A minibinder against a Bacillaceae CdiI immunity protein domain

The binder covered a mostly helical surface of a CdiI immunity protein domain-containing protein from Bacillaceae, where tyrosines lay among acidic side chains and an arginine. All structures and binding outcomes described here came from computation, and none was measured.

Target sequence: MARVEERFKTLRYFVDGYYNQSIDDDEFDDRVRDFRDYEPECLVNALRRELADLRTVIAQADRETFKKVEVFLHDNRLRYIEFEDGEAFIERVLCILDETSS

Starting binder sequence: SSKRELAAYRLYYPMFYRVGFSPEEAAEAAKEAADFFKEQKAKGLEGEELKRVSMEYLKEKLGIEDPEEVAKSLIKIYNQIQ

A model of the two together, with the target as the first chain:
């Protein structure tokens, strides 16, 4: 299995640059839209792929790998994501990435 | 307004983090970039001239060796917050 640092590097970048600066849920959605709107399409597509990979980790009930990813994503642990909340996080980001821009 | 200024800073910051700046460096670079683009607007620069000057700034002042994608992202942000 590839190292989590390689598998989830774009997700880490999204979290560090966009998610960790959000204060509430409304700001979170807008920050996902900012990523979608201002990052190169190759990074948007990479984020989609990495979220699908994480969804597979969750579907396999691989709590050990999920924990490694969560630790990798949050150096200071301000936005810890429980295993049970992982699917909702993924679905929310993917939902926004798949919106038709207005 | 404060909303426009906040949007500029929050949108520029990830672009510098993407190219390897630490959080502190990215925050400072975002602030400097806001001043840089304000100055270029005052000079009337736009289009390909703005892109060229922005790439030179990113490379020479901020040390970003391959600045083209960052420059495009920053200019897109700048154009939309005007």
């Amino acid at each position: 299995m590839a190292r989590v640092e390689e598998r989830f590097k774009t997700l880490r970048y999204f979290v560090d640059g966009y998610y960790n600066q959000s204060i509430d849920d409304d700001e979170f959605d807008d920050r996902v839209r900012d990523f979608r709107d201002y990052e190169p399409e190759c990074l948007v597509n990479a984020l989609r792929r990495e979220l699908a990979d994480l969804r597979t980790v969750i579907a396999q009930a691989d709590r050990e790998t999920f924990k490694k990813v969560e630790v990798f994503l949050h150096d200071n642990r301000l936005r810890y994501i429980e295993f049970e909340d992982g699917e909702a996080f993924i679905e929310r980001v993917l939902c926004i990435l798949d919106e038709t821009s207005s | 307004s404060s909303k426009r200024e906040l949007a500029a800073y929050r949108l520029y910051y990830p672009m510098f983090y993407r190219v390897g700046f630490s959080p502190e460096e990215a925050a400072e670079a975002a602030k400097e970039a806001a001043d840089f683009f304000k100055e270029q607007k005052a000079k009337g620069l736009e289009g390909e001239e703005l892109k060229r000057v922005s790439m030179e700034y990113l490379k020479e002042k901020l040390g970003i060796e391959d600045p083209e994608e960052v420059a495009k992202s920053l200019i897109k942000i700048y154009n939309q917050i005007q």

Helix 1 of the 82-residue binder ran across target Tyr13, Asp16, Gly17, Tyr18, Glu27, Arg31, Asp34 and Tyr38, reaching the loop residues Glu39 and Pro40. Helix 4 met target Asp37 and Tyr38. Each variant was made from, and compared with, the best design so far, called the reference. All mutations were in the binder.

R10E with Y13V was computed to give weaker binding. In helix 1, binder Arg10 had formed a salt bridge with target Glu27 and lain against target Arg31, with a backbone hydrogen bond to it. Binder Tyr13 had only grazed target Asp16, Gly17 and Gln21. The variant could not be placed reliably. Glutamate may have been repelled by Glu27, though the two mutations were not separated.

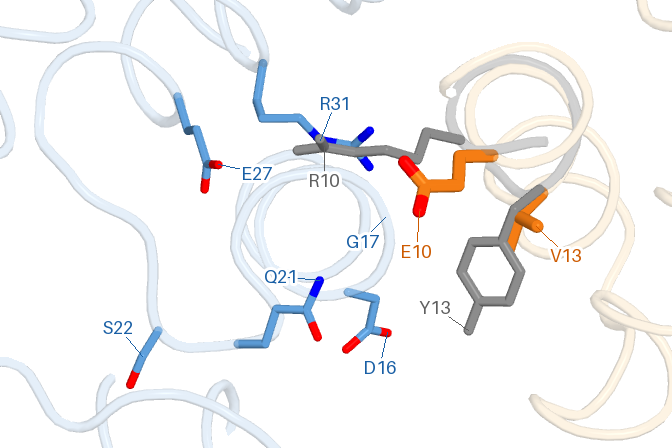
R10E and Y13V near target Asp16, Gly17, Gln21, Glu27 and Arg31, with old side chains gray, new ones orange and target residues blue. Here and below, any dashes link polar atoms that lie close in one sampled model; only those that persist from model to model count as bonds in the text.

M15I was evaluated for its effect on binding, and the prediction was unfavorable. Binder Met15, in helix 1, had rested against target Tyr38 and Glu39, and isoleucine left the binder's placement uncertain. A side chain that branches close to the backbone probably could not match methionine's flexible reach.

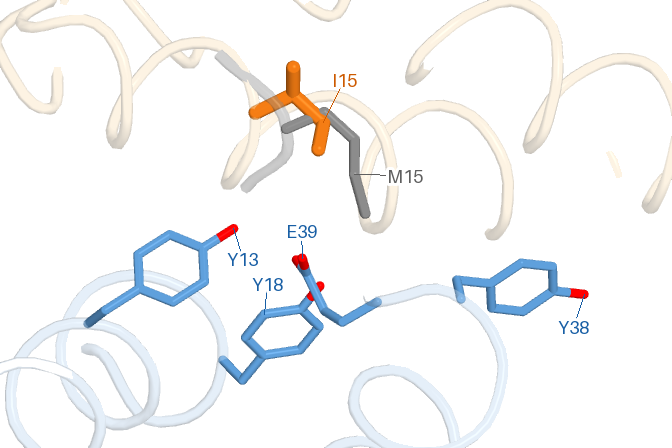
M15I with target Tyr13, Tyr18, Tyr38 and Glu39.

Predicted binding after Q80N was stronger, and this variant became the reference. In helix 4, both the old glutamine and the new asparagine lay against target Tyr38 and hydrogen bonded to it. The shorter amide may have held that bond with less freedom to move, but the contacts themselves did not explain the gain.

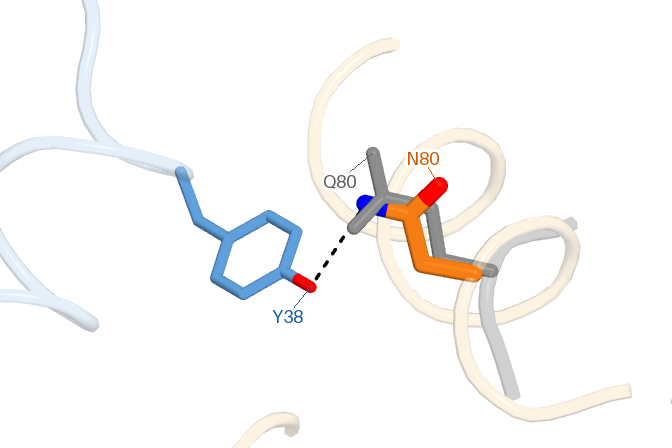
Q80N beside target Tyr38.

For L11F with K76Y, the computation gave much weaker binding. Binder Leu11, in helix 1, had touched target Asp34 and Tyr38. Binder Lys76, in helix 4, had leaned on Tyr38 and hydrogen bonded to the backbone of target Asp37. No dependable complex emerged, perhaps because two added rings crowded Tyr38.

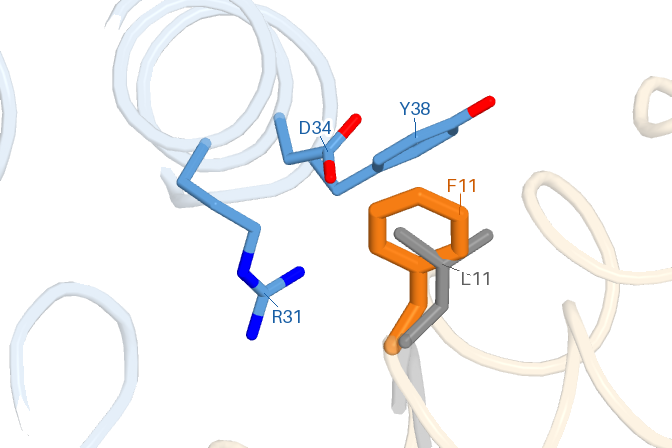
L11F, laid onto the reference pose, with target Arg31, Asp34 and Tyr38.

The prediction for R10W with S73M was strongly unfavorable. Tryptophan removed the binder's charge partner for target Glu27, while methionine removed the hydroxyl of binder Ser73, a helix 4 residue that had hydrogen bonded to the backbone of target Tyr38. The binder had no settled position, and either loss could have contributed.

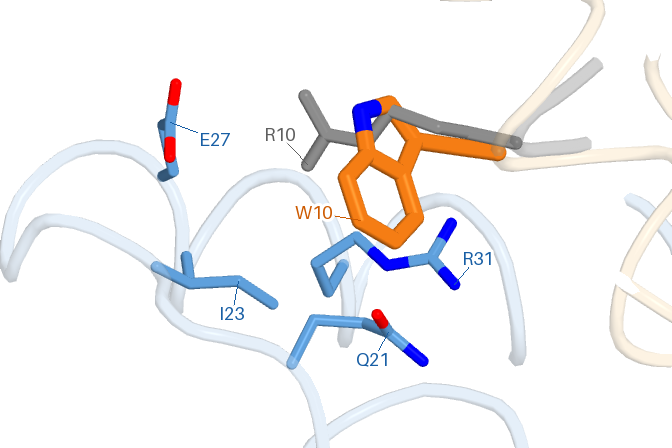
R10W with target Gln21, Ile23, Glu27 and Arg31.

Binding after R10W with N80S was predicted to be weaker. Binder Trp10 lay against target Gln21, giving up arginine's contacts with Glu27 and Arg31, while binder Ser80 kept both the packing and the hydrogen bond at target Tyr38. The lost salt bridge was therefore the likelier cause. Since tryptophan still allowed a defined complex here, S73M may have added to the previous variant's larger drop.

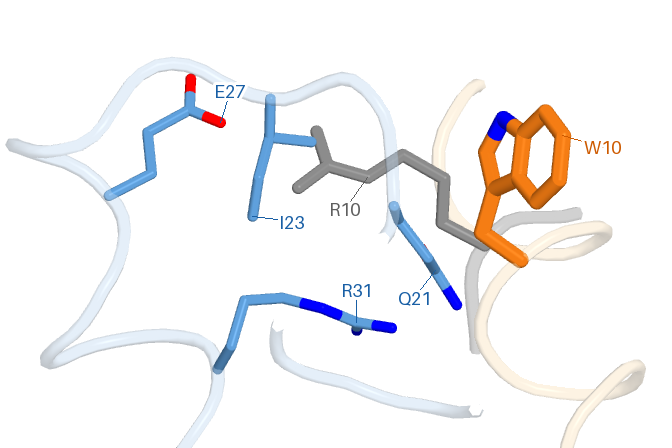
R10W among target Gln21, Ile23, Glu27 and Arg31.

Much weaker binding was computed for R10D with I77V, and no trustworthy arrangement was found. Aspartate put a negative charge where binder Arg10 had paired with target Glu27. Valine shortened binder Ile77, which had pressed on target Tyr38 from helix 4. Both charge repulsion and looser packing were plausible causes.

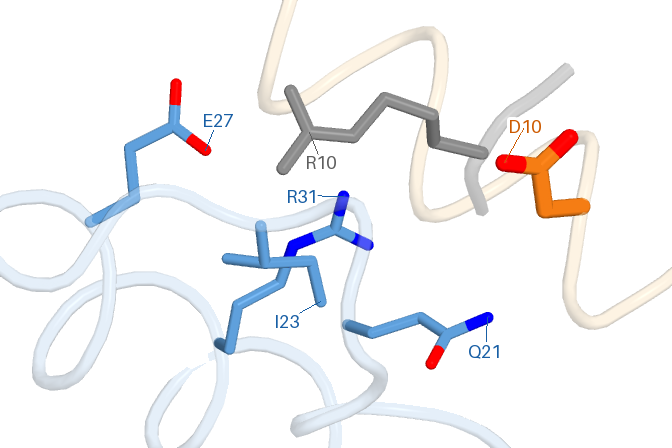
R10D near target Gln21, Ile23, Glu27 and Arg31.

R18I with E69I was evaluated as strongly unfavorable for predicted binding. Binder Arg18, in helix 1, had stretched along target Tyr13, Pro40 and Leu43 and made a salt bridge with Glu39. Binder Glu69, in helix 4, had merely brushed Pro40. The variant's docking was unresolved. Isoleucine has neither arginine's length nor its charge, making position 18 the stronger suspect.

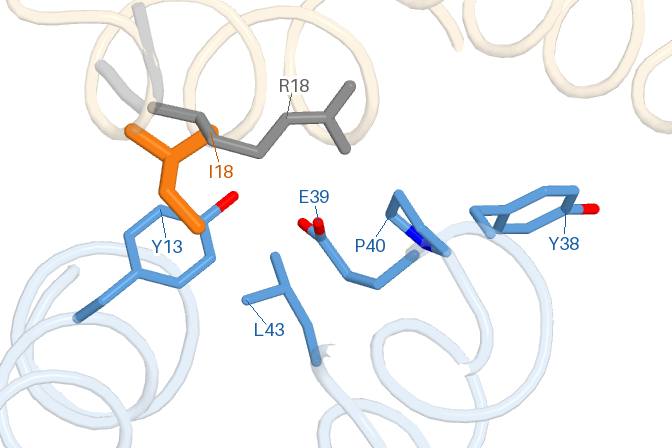
R18I, laid onto the reference pose, with target Tyr13, Tyr38, Glu39, Pro40 and Leu43.

Modelled binding after L11A was about the same, so the reference stayed. Alanine still touched target Tyr38 but no longer reached Asp34, and binder Arg18 lost its contact with target Leu43. Leucine's extra carbons apparently added little, as might be expected of a greasy group beside an aspartate.

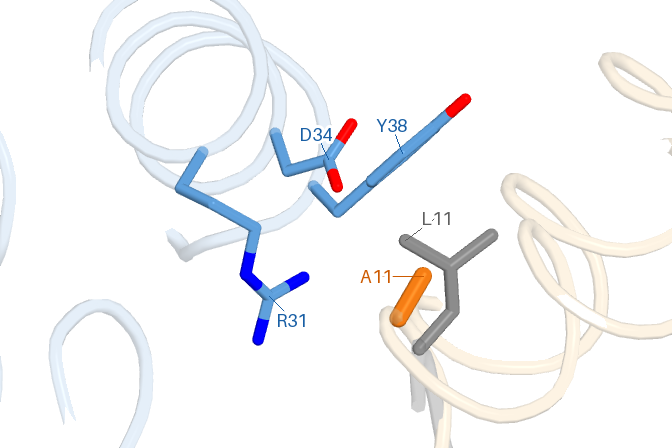
L11A with target Arg31, Asp34 and Tyr38.

For L11I with K76R, far weaker binding was computed. Although the mutations looked conservative, the binder could not be located with confidence. Isoleucine moved a branch nearer the backbone where binder Leu11 had met target Asp34 and Tyr38, and arginine enlarged the charged tip where binder Lys76 had met Asp37 and Tyr38. Either shape may have fitted poorly.

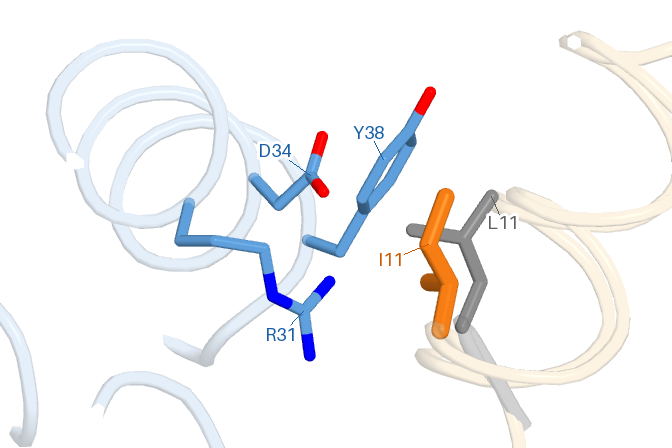
L11I beside target Arg31, Asp34 and Tyr38.

The predicted effect of P14F on binding was strongly unfavorable. Binder Pro14, in helix 1, had nestled against target Gly17 and Tyr18 and made a backbone hydrogen bond with target Tyr13. Phenylalanine gave no credible complex. Glycine lets a partner helix come very close, and there was probably no room for a large aromatic ring.

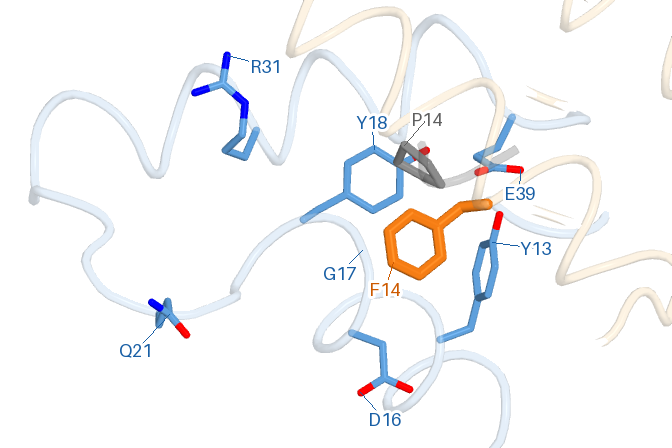
P14F with target Tyr13, Asp16, Gly17, Tyr18, Gln21, Arg31 and Glu39.

Predicted binding after L11A with Q82L was stronger, and both mutations entered the reference. Binder Ala11 again touched only target Tyr38. The binder's last residue, outside helix 4, made no lasting target contact as either glutamine or leucine. Its neighbor Ile81 gained a contact with Tyr38, while binder Arg18 lost target Leu43 and binder Lys76 lost its hydrogen bond to target Asp37. Because L11A alone had been neutral, the gain pointed to Q82L, possibly through settling the end of helix 4.

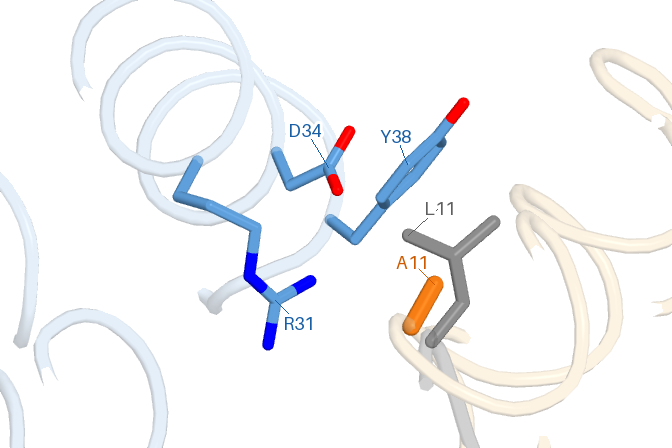
L11A near target Arg31, Asp34 and Tyr38.

R18K with E69K was computed to bind much more weakly, with no reliable placement. Binder Arg18 had contacted target Tyr13 and Pro40 and paired with Glu39, whereas binder Glu69 had only skimmed Pro40. Lysine kept the charge at position 18 but lacked arginine's flat, multiply hydrogen-bonding tip. That may have mattered, although the charge reversal at 69 could also have been responsible.

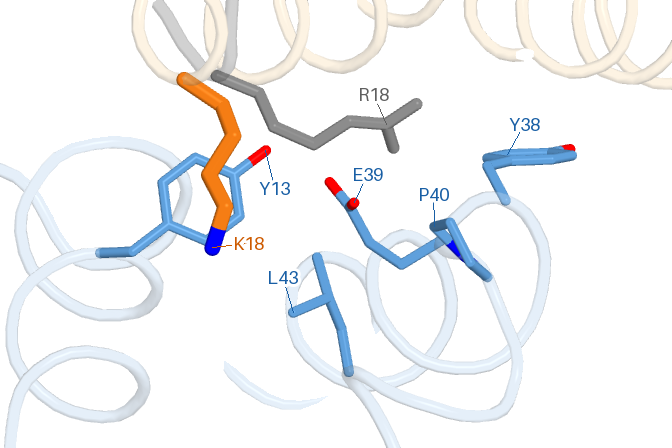
R18K, laid onto the reference pose, with target Tyr13, Tyr38, Glu39, Pro40 and Leu43.

A11K with M15R drew a strongly unfavorable binding prediction. Binder Ala11 and Met15 had both lain against target Tyr38, with Met15 also touching Glu39, and the variant found no convincing fit. Despite the acidic target residues nearby, two long charged side chains were probably costly to bury beside the tyrosine ring.

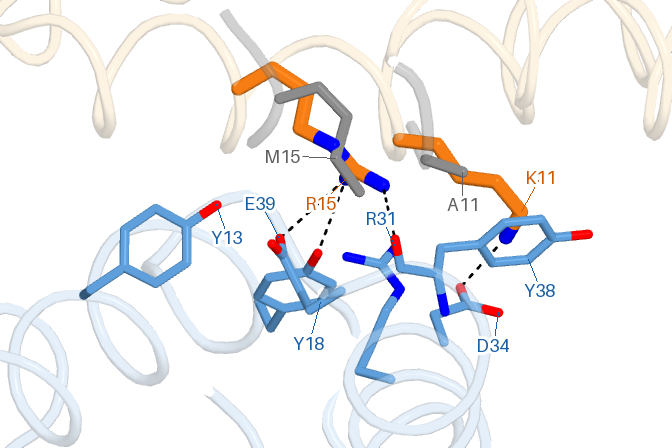
M15R and A11K with target Tyr13, Tyr18, Arg31, Asp34, Tyr38 and Glu39.

Binding after M15I, now made in the updated reference, was predicted to be much weaker. Where methionine had packed against target Tyr38 and Glu39, isoleucine only grazed these two, along with target Tyr13 and Tyr18. The salt bridge from binder Arg10 to target Glu27 also disappeared, suggesting that a poor fit at position 15 disturbed the seating of helix 1.

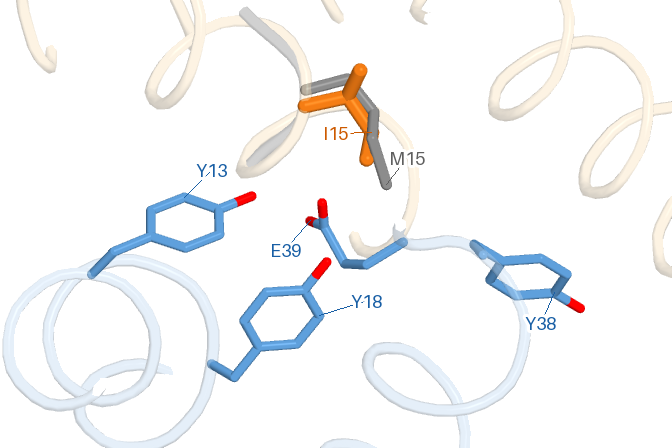
M15I among target Tyr13, Tyr18, Tyr38 and Glu39.

Tighter binding was computed for R10K with M55L, and both were carried forward. Binder Lys10 kept the salt bridge with target Glu27 and the backbone hydrogen bond to Arg31, and it packed against Arg31, which Arg10 had no longer done in the reference. Binder position 55, in helix 3, had no persistent target contact before or after. Lysine may have sat more easily beside Arg31, or leucine may have steadied the fold; neither was tried alone.

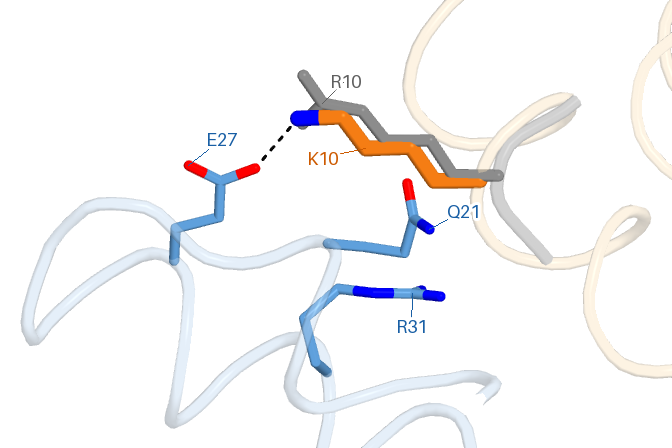
R10K with target Gln21, Glu27 and Arg31.

Y17R with R18Q was predicted to be strongly unfavorable for binding. Binder Tyr17, in helix 1, had lain on target Tyr13 and Asp16 and hydrogen bonded to Asp16. Its neighbor Arg18 had contacted target Tyr13 and Pro40 and paired with Glu39. The complex became uncertain, plausibly because an aromatic ring and a salt bridge were removed together.

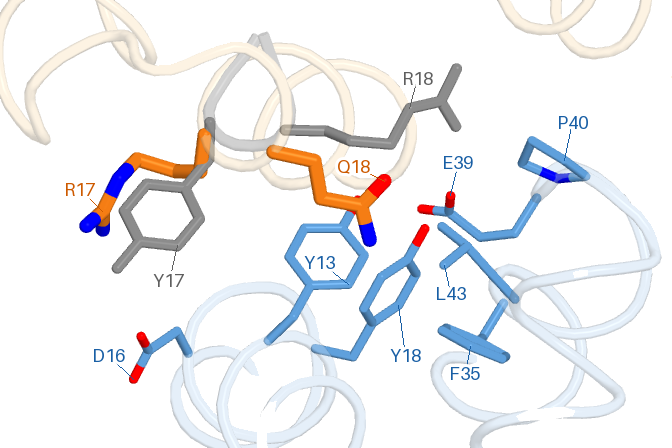
R18Q and Y17R, laid onto the reference pose, with target Tyr13, Asp16, Tyr18, Phe35, Glu39, Pro40 and Leu43.

Expected binding after M15K with N80Q was far weaker, and the binder's position was poorly defined. Lysine brought a charge to where binder Met15 had met target Tyr38 and Glu39. Glutamine reversed the earlier gain at binder position 80, beside Tyr38. Since Gln80 had supported a defined complex in the starting design, M15K was the likelier main cause.

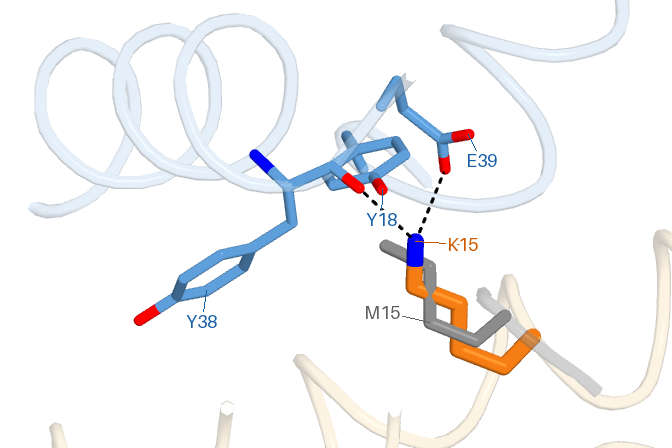
M15K with target Tyr18, Tyr38 and Glu39.

The best design overall carried R10K, L11A, M55L, Q80N and Q82L. It was predicted to bind far better than the starting design, and its interface was modelled with confidence.

Final binder sequence: SSKRELAAYKAYYPMFYRVGFSPEEAAEAAKEAADFFKEQKAKGLEGEELKRVSLEYLKEKLGIEDPEEVAKSLIKIYNNIL

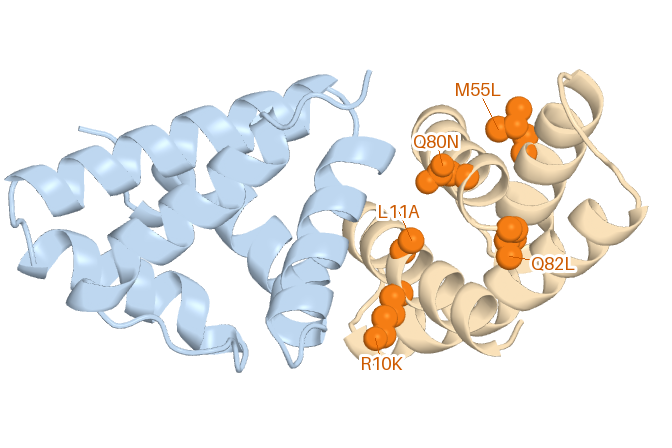
The final complex, with the target pale blue, the binder pale orange and the side chains that differ from the start as orange spheres.

The predictions favored a binder that surrounded target Tyr38 with well-fitted side chains. From helix 1, these were a flexible, uncharged methionine at 15 and a residue at 11 that could be as small as alanine. From helix 4, they were Ser73 bonding to the target backbone, Lys76, Ile77 and Ile81 packing on the tyrosine, and a short hydrogen-bonding asparagine at 80. Along the rest of helix 1, they favored a positive charge at 10 for target Glu27, compact proline at 14 against target Gly17 and Tyr18, tyrosine at 17 for target Tyr13 and Asp16, and arginine at 18 for target Glu39. Leucine at 82 seemed to help indirectly.

The clearest things to avoid were phenylalanine at binder position 14 and isoleucine at 15, each predicted to weaken binding on its own. Acidic or aromatic residues at 10, bulky, beta-branched or charged residues at 11, positive charge at 15, and replacements at 17, 18, 73, 76 or 77 were also disfavored, though only in paired mutations, which left their individual costs uncertain.